# Hydrophobic packing and charge at an antibody interface with a T9SS domain protein

A surface that mixes exposed hydrocarbon with charged side chains poses two demands at once: a binder must cover the nonpolar groups without stripping water from charges it cannot pair. The site considered here, on a bacterial T9SS C-terminal target domain-containing protein, is such a surface. All structures are modeled, and every effect on binding is a prediction drawn from them.

Target sequence: MPIAAELSDPFNPSTQITFSLKENARVSLSVYDVLGRQVASLVDGQMIHGQHTITFDGTTLPSGLYICRLKTDSFSDEIKMLLLK

Starting antibody Fv: VH: QVQLVQSGAEVKETGESLNISCKVSGNSSVRYAISWVRQMPGNGLEWMGRIDLEDSETNYRPSFQGHVTISADKSTSTAYLQWRSLKASDTAMYYCARSAVFNWDGILQFGPFDIWGQGTMVTVSS VL: EIVMTQSPLTLPVTPGAPASISCRSSQSLLDSDGYSYLDWYLQKPGQSPQLLIYLYFNRFSGVPDRFSGSGSGTDFTLKISRVEAEDVGVYYCMQNLKGSDFGQGTRLEIK

Backbone model:
């Protein structure tokens, strides 16, 4: 519930990441490869409560498995994303 | 750039205790685990176990459980491999290696060993 | 523990020739994400191991494109399209799905 990509989806080259905040929070939304290297920073800042949708553009990335991490002061969640070009 | 720097070579006698270290240096923004890998003279690689530097949770290969202790100091980003009483069969090269740690749906998964320490040679004589 | 079996254990190769190393696991390494958790490492003489291939086919940064990985589930192959002198060393497959287990190693030699 905290974070969802459009699941079961290989994507090419873009996908939408949807998450909900129960309260205003400082949010970090970042994407990593399986080596732990950060490949994108999608959000880093204050956000209001409610539902948010952010586009992740994989145009410059190779096909592979990627991990999206949502982090606030009180909460952390991760999802897998599969890029197939 | 992240590096793993291991403590120096050790020459010990059977029955002695030993603690060798693996310090993670450099900038790292992601959660890591440190694995210990043994290579006995003339032999292949053996995974011994790992420690997650975030929560200090350890996992051992069953054959090493009870024979060594893996620990860490989060404040110094250092992992340790410890023996209470060395045996001659502990003579080997010991490597540390890191992997990223990810938690999705409450399940931890681990990346490949992308960075390795230089190795610590341990020689145990009777 | 998953038993990892490599073949051959010693592989003499003429410079410039292709090489192929097989790795078989006692259990499937395929996860529900569609990837097999099989990595390849090279240990050059006198050096620490280094990552070559992860998640059975992905080349690690700086690894030449003459190295490629393939396979499925329990059977995996590392190929070198044209062997060079710097490729000498011991090649290990490793499962990374449930703990980690290495194969016995394959010593690549120039003949």
């Amino acid at each position: 519930m905290p974070i969802a990509a459009e699941l079961s989806d290989p994507f090419n080259p873009s996908t939408q990441i949807t998450f909900s905040l129960k309260e205003n929070a400082r949010v970090s939304l970042s994407v990593y490869d399986v080596l732990g290297r950060q490949v994108a920073s999608l959000v880093d800042g204050q956000m209001i409560h409610g539902q948010h949708t952010i586009t992740f553009d994989g145009t410059t990335l190779p096909s592979g498995l990627y991990i999206c991490r949502l982090k606030t002061d009180s909460f952390s969640d991760e999802i897998k994303m599969l890029l197939l070009k | 750039q992240v590096q793993l720097v291991q403590s120096g070579a050790e020459v010990k006698e059977t029955g002695e205790s030993l603690n060798i270290s693996c310090k993670v240096s450099g900038n790292s923004s992601v959660r890591y685990a440190i694995s210990w890998v043994r290579q006995m003279p003339g032999n292949g690689l053996e995974w011994m176990g790992r420690i997650d530097l975030e929560d200090s949770e350890t996992n051992y290969r069953p054959s090493f459980q009870g024979h060594v202790t893996i620990s860490a100091d989060k404040s110094t980003s250092t992992a340790y491999l410890q023996w209470r009483s060395l045996k001659a069969s502990d003579t080997a090269m010991y490597y540390c290696a890191r992997s990223a740690v990810f938690n999705w749906d409450g399940i931890l998964q681990f990346g490949p060993f992308d960075i390795w320490g230089q190795g610590t040679m341990v020689t145990v004589s009777s | 523990e998953i038993v990892m079996t490599q073949s051959p254990l010693t592989l003499p190769v003429t410079p410039g020739a292709p090489a192929s190393i097989s790795c078989r696991s006692s259990q499937s390494l395929l996860d529900s994400d569609g990837y097999s958790y099989l990595d390849w490492y090279l240990q050059k003489p006198g050096q620490s191991p280094q990552l070559l291939i992860y998640l059975y086919f992905n080349r690690f940064s700086g690894v030449p494109d003459r190295f490629s990985g393939s396979g499925s589930g329990t059977d995996f192959t590392l190929k070198i399209s044209r062997v060079e002198a710097e490729d000498v060393g011991v090649y290990y497959c490793m499962q990374n799905l449930k703990g980690s287990d290495f194969g016995q190693g394959t010593r690549l030699e120039i003949k």

Numbering is sequential along each chain. Binder residues carry HC (heavy chain) or LC (light chain), and unprefixed residues belong to the target. The site spans a loop bearing V34, L35, G36 and R37 and strands bearing Y32, L65, I67, R69, E78 and K80. Each mutant is built on and compared with the reference, the best design so far.

## CDR-H3 and the surface around V34 and I67

The bottom line on HC F102R is much poorer predicted binding. The phenylalanine packs against Y32, V34 and I67, whereas the mutant cannot be placed with confidence. Burying a charge on this nonpolar patch is probably costly.

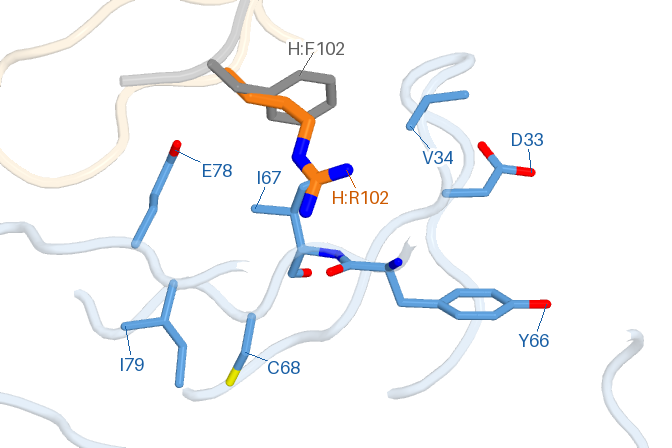
HC F102R, overlaid on the earlier pose near V34, I67 and E78, with the old side chain gray, the new one orange and target residues blue. Only one of the repeated predictions is pictured each time, with dashes for its possible hydrogen bonds; the discussion ignores those that don't recur across predictions.

As for HC F102T with LC S61I, the binder ends up binding worse in the model. No reliable pose emerges. Threonine offers less surface to V34 and I67, and isoleucine cannot make the hydrogen bond from LC S61 to R37, so either replacement could be responsible.

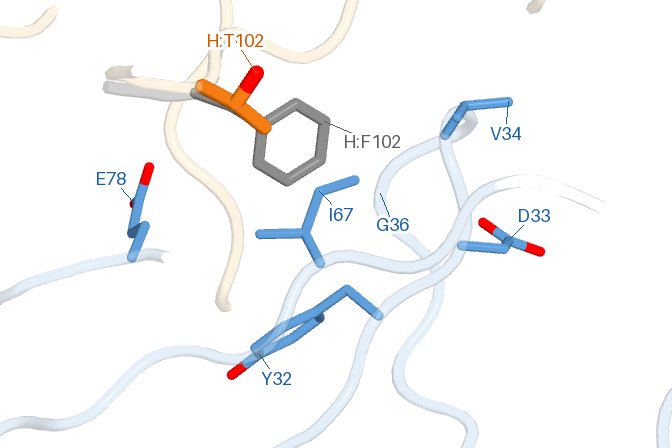
HC F102T beside Y32, V34 and I67.

The HC A100G and HC D114T mutant is expected to keep the affinity of the reference. Glycine gives up a glancing contact with V34 through G36, while threonine settles against L35, which the aspartate only grazes. HC E54 gains a salt bridge to R69, and the backbone hydrogen bond between HC N103 and E78 disappears. These changes may offset one another.

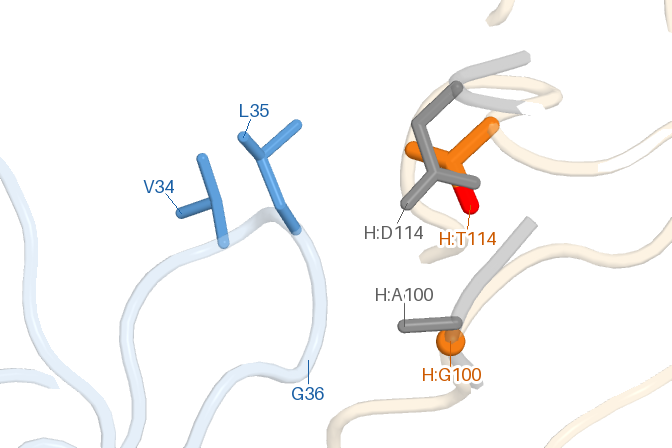
HC A100G and HC D114T near V34, L35 and G36.

In silico, the affinity of HC F102L with HC N103E is on par with the reference. Leucine loses Y32 but still covers V34 and I67, suggesting that an aromatic ring is dispensable. The glutamate only brushes I67 and E78, without the asparagine's backbone hydrogen bond, and HC Q109 loses its hydrogen bond to K80.

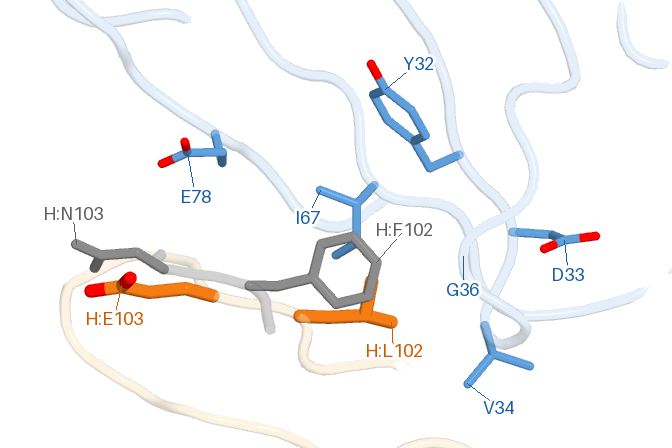
HC F102L and HC N103E near V34, I67 and E78.

With HC F102N in place, predicted binding falls sharply. The pose is uncertain. Asparagine is close to leucine in size but polar, which implies that V34 and I67 need a hydrophobic partner. The starting design remains the reference.

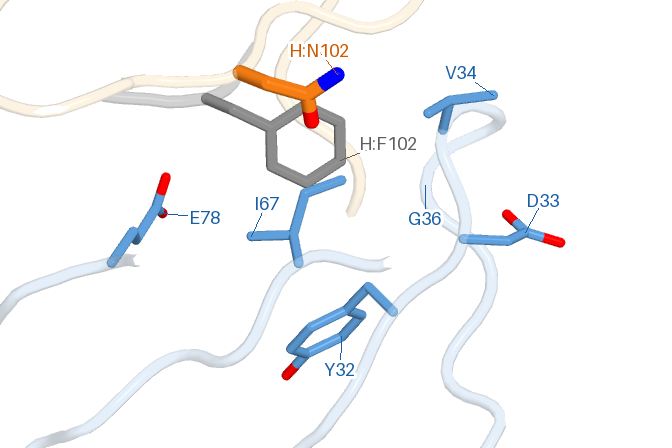
HC F102N beside Y32, V34 and I67.

## The heavy-chain loops near Y32, R69 and E78

For HC V30T, the bottom line is improved predicted binding. Threonine has the branched shape of valine and retains its packing on Y32 and G36, while adding a hydrogen bond to R69. A hydroxyl plausibly suits this boundary between nonpolar and charged surface. This mutant becomes the reference.

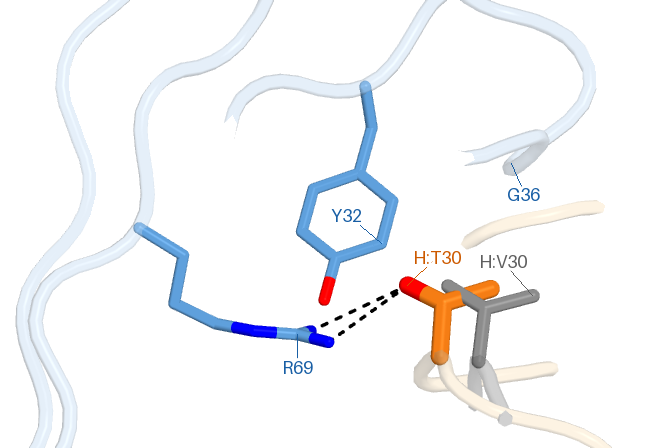
HC V30T with Y32, G36 and R69.

As for HC N103T with HC P112V, the binder is predicted to bind far worse. In the reference, HC N103 makes a backbone hydrogen bond with E78 and HC P112 rests on L35; the mutant has no dependable pose. Removing a proline and adding two β-branched residues may reshape CDR-H3, although their effects cannot be separated.

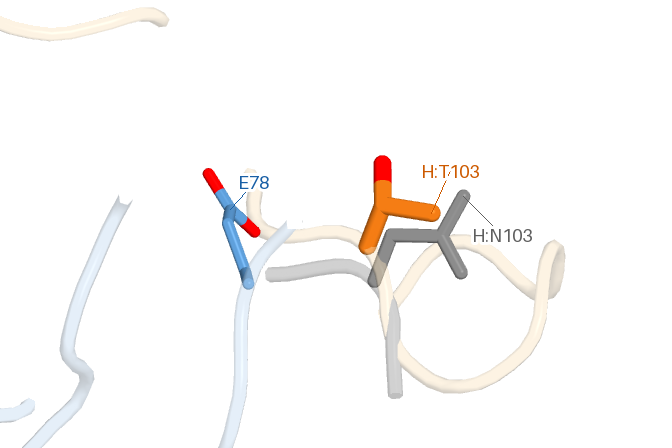
HC N103T near E78.

The HC S29T and HC V101L mutant should, by computation, keep the affinity of the reference. The slight contacts of HC position 29 shift from Y32 and R69 to Y32 and Q38, and that of HC position 101 from E78 to R69. Both stay peripheral, which may explain the indifference.

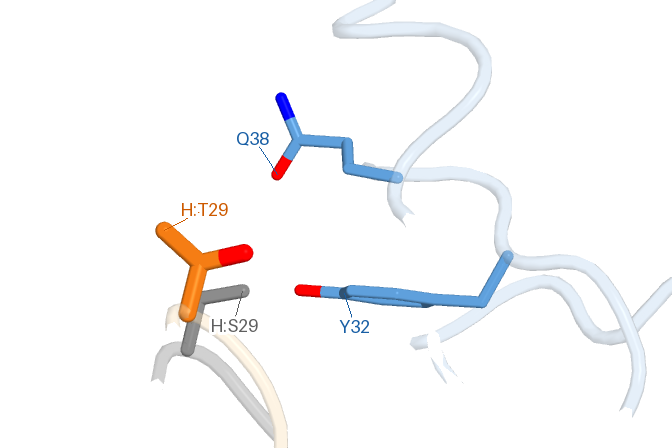
HC S29T near Y32 and Q38.

## The light chain against L65 and L35

In silico, the affinity of LC Y35K declines steeply. The tyrosine lies across G64, L65 and L82, but lysine finds no stable contact, and the hydrogen bond from HC T30 to R69 also goes. A flexible, charged chain seems a poor cover for these leucines.

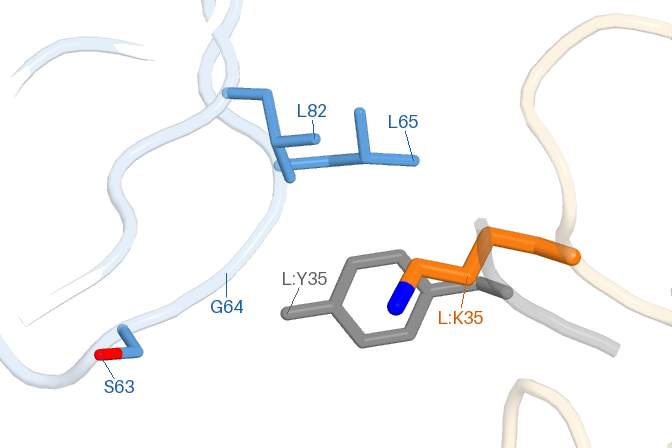
LC Y35K near G64, L65 and L82.

With HC V101N and LC Y54W in place, modeled binding drops heavily. The complex cannot be posed confidently. HC V101 only grazes E78, whereas the framework residue LC Y54 packs on V34 and L35. Crowding by the larger indole is plausible, but the asparagine may also contribute.

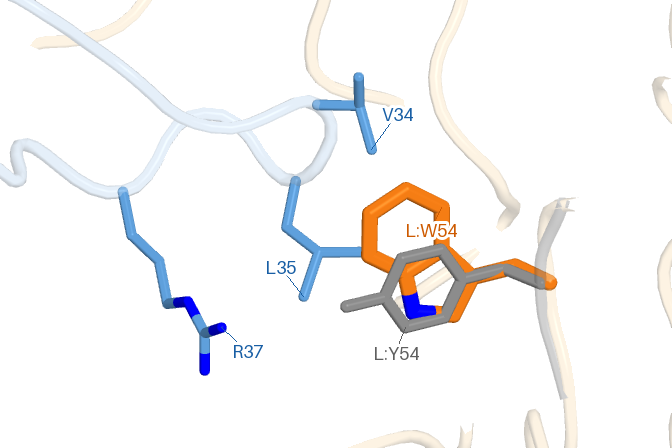
LC Y54W, overlaid on the earlier pose near V34, L35 and R37.

The verdict on LC L30Q with LC Y37L is poorer predicted binding. LC position 30 has no steady target contact before or after. Leucine forfeits the light touch of LC Y37 on L65 and K80, and HC Q109 loses its hydrogen bond to K80. Either replacement might disturb the support of CDR-L1. The HC V30T design remains the reference.

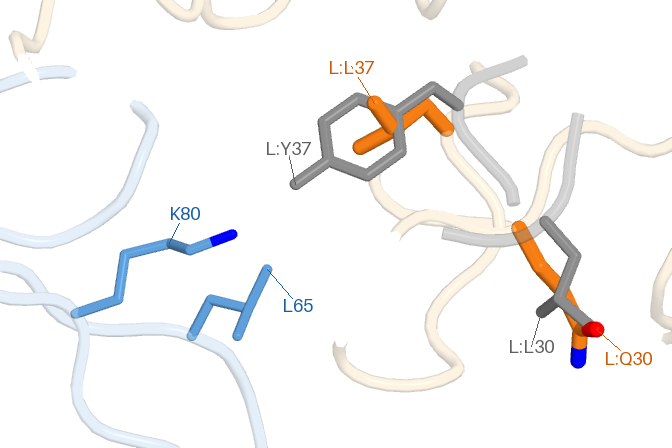
LC Y37L and LC L30Q, with L65 and K80.

## CDR-H2 and the central hydrophobic patch

As for HC D55N with HC F102L, the binder ends up with better computed binding. Leucine preserves the packing on V34 and I67, and HC position 55 stays clear of the target. HC T30 trades its hydrogen bond to R69 for one to the G36 backbone, while HC R31 packs on R69 despite their like charges. The contacts do not clearly explain the gain, and neither replacement is tested alone. Both pass into the new reference.

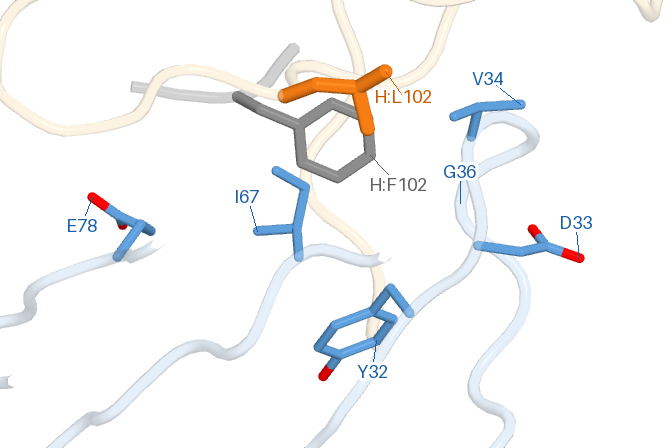
HC F102L beside Y32, V34 and I67.

## The CDR-L1 edge

The LC Y35F mutant is expected to lose affinity. Phenylalanine keeps the tyrosine's contact with L65 and also reaches L82, yet HC R31 loses a salt bridge to E78 and HC W104 loses contact with I79. The hydroxyl may help to set the binder's orientation, although it has no evident hydrogen bond to the target in the reference.

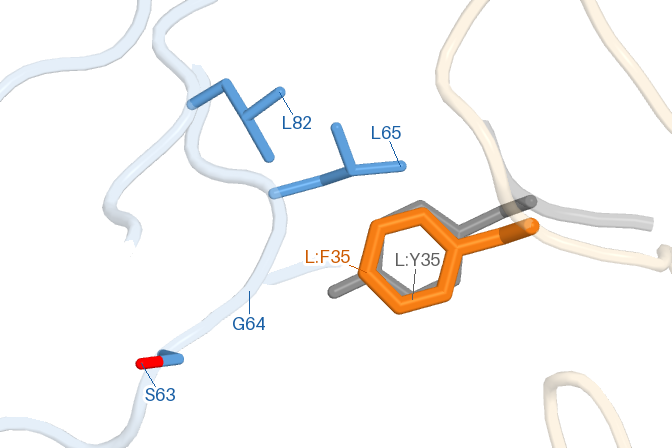
LC Y35F near L65 and L82.

In silico, the affinity of LC Y35L declines as well. Leucine likewise covers L65 and L82, but HC R31 loses both R69 and E78, and LC D33 leaves L65. Hydrophobicity alone appears insufficient here.

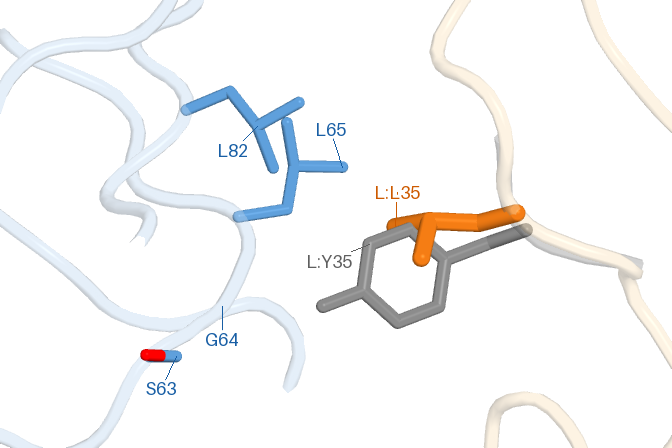
LC Y35L near L65 and L82.

With LC S32L in place, predicted binding stays level. Neither serine nor leucine engages the target steadily, so the added hydrocarbon presumably has nothing to bury.

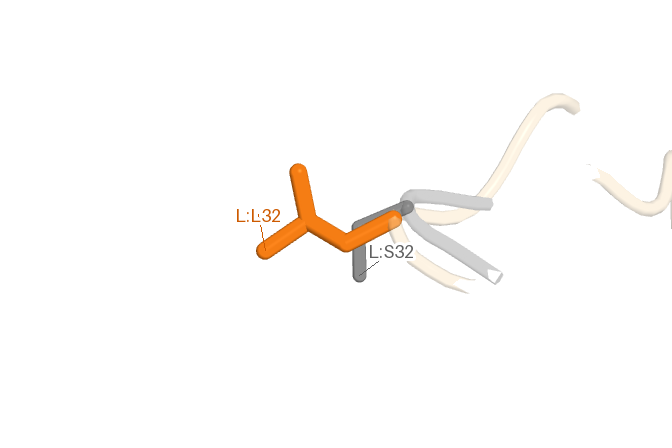
LC S32L, with no target residue close enough to be drawn.

The bottom line on LC Y35F with LC K98Y is poorer modeled binding. Phenylalanine still packs on L65, LC position 98 remains away from the target, and HC N103 gains a hydrogen bond to E78. These contacts do not account for the decline, though it agrees with the result for LC Y35F alone. None of these light-chain replacements is retained.

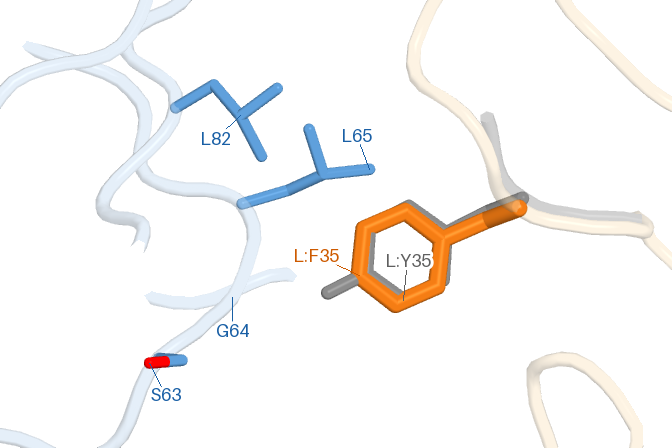
LC Y35F near G64, L65 and L82.

## The rim at G36 and R37

As for HC S29L with LC F57N, the binder is predicted to bind better. Serine only skims Y32 and Q38, whereas leucine packs on G36 and R37. HC T30 releases G36, and HC D105 forms a backbone-to-backbone hydrogen bond with E78. The added packing is a plausible cause, but LC position 57, which makes no steady contact in either form, could act indirectly. Both replacements are kept.

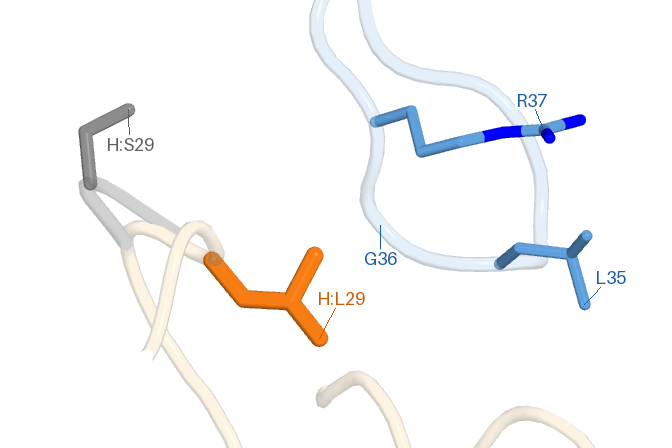
HC S29L near L35, G36 and R37, with the earlier binder overlaid on the new pose.

## What the site asks of a binder

The best design carries HC S29L, HC V30T, HC D55N, HC F102L and LC F57N. Its interface is modeled with confidence, and its predicted binding is far better than that of the starting design.

Final sequence: VH: QVQLVQSGAEVKETGESLNISCKVSGNSLTRYAISWVRQMPGNGLEWMGRIDLENSETNYRPSFQGHVTISADKSTSTAYLQWRSLKASDTAMYYCARSAVLNWDGILQFGPFDIWGQGTMVTVSS VL: EIVMTQSPLTLPVTPGAPASISCRSSQSLLDSDGYSYLDWYLQKPGQSPQLLIYLYNNRFSGVPDRFSGSGSGTDFTLKISRVEAEDVGVYYCMQNLKGSDFGQGTRLEIK

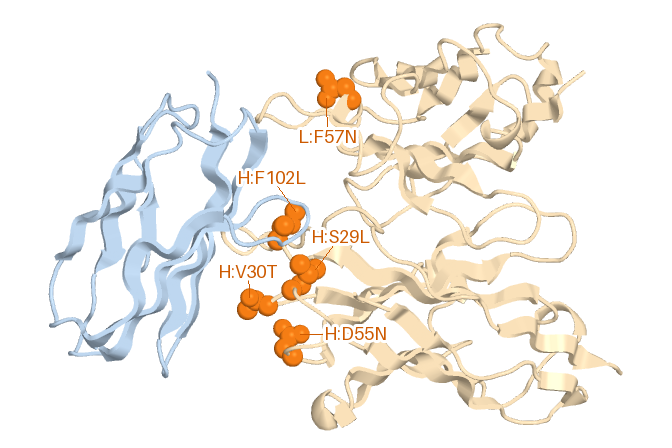
The final complex, with the target pale blue, the binder pale orange and side chains that differ from the start as orange spheres.

The predictions favor a hydrophobic center, with leucine or phenylalanine at HC position 102 over V34 and I67, and tyrosine at LC position 35 against L65. In the final model, HC W104 spans L65, I67, I79 and K80, while HC A100, HC P112, LC Y54, LC L55 and LC F60 enclose V34 and L35. Complementary charges surround them: LC D31 and LC D33 pair with K80, HC E54 with R69, and HC R31 with E78. Several of these residues are never varied, so their roles rest on structure alone. At the rim, the predictions favor threonine at HC position 30 and, less certainly, leucine at HC position 29.

They disfavor charged or small polar residues at HC position 102, and lysine, leucine or even phenylalanine at LC position 35. Replacing HC P112, LC Y54, LC Y37 or LC S61 also warrants caution, although each is altered only alongside a second residue.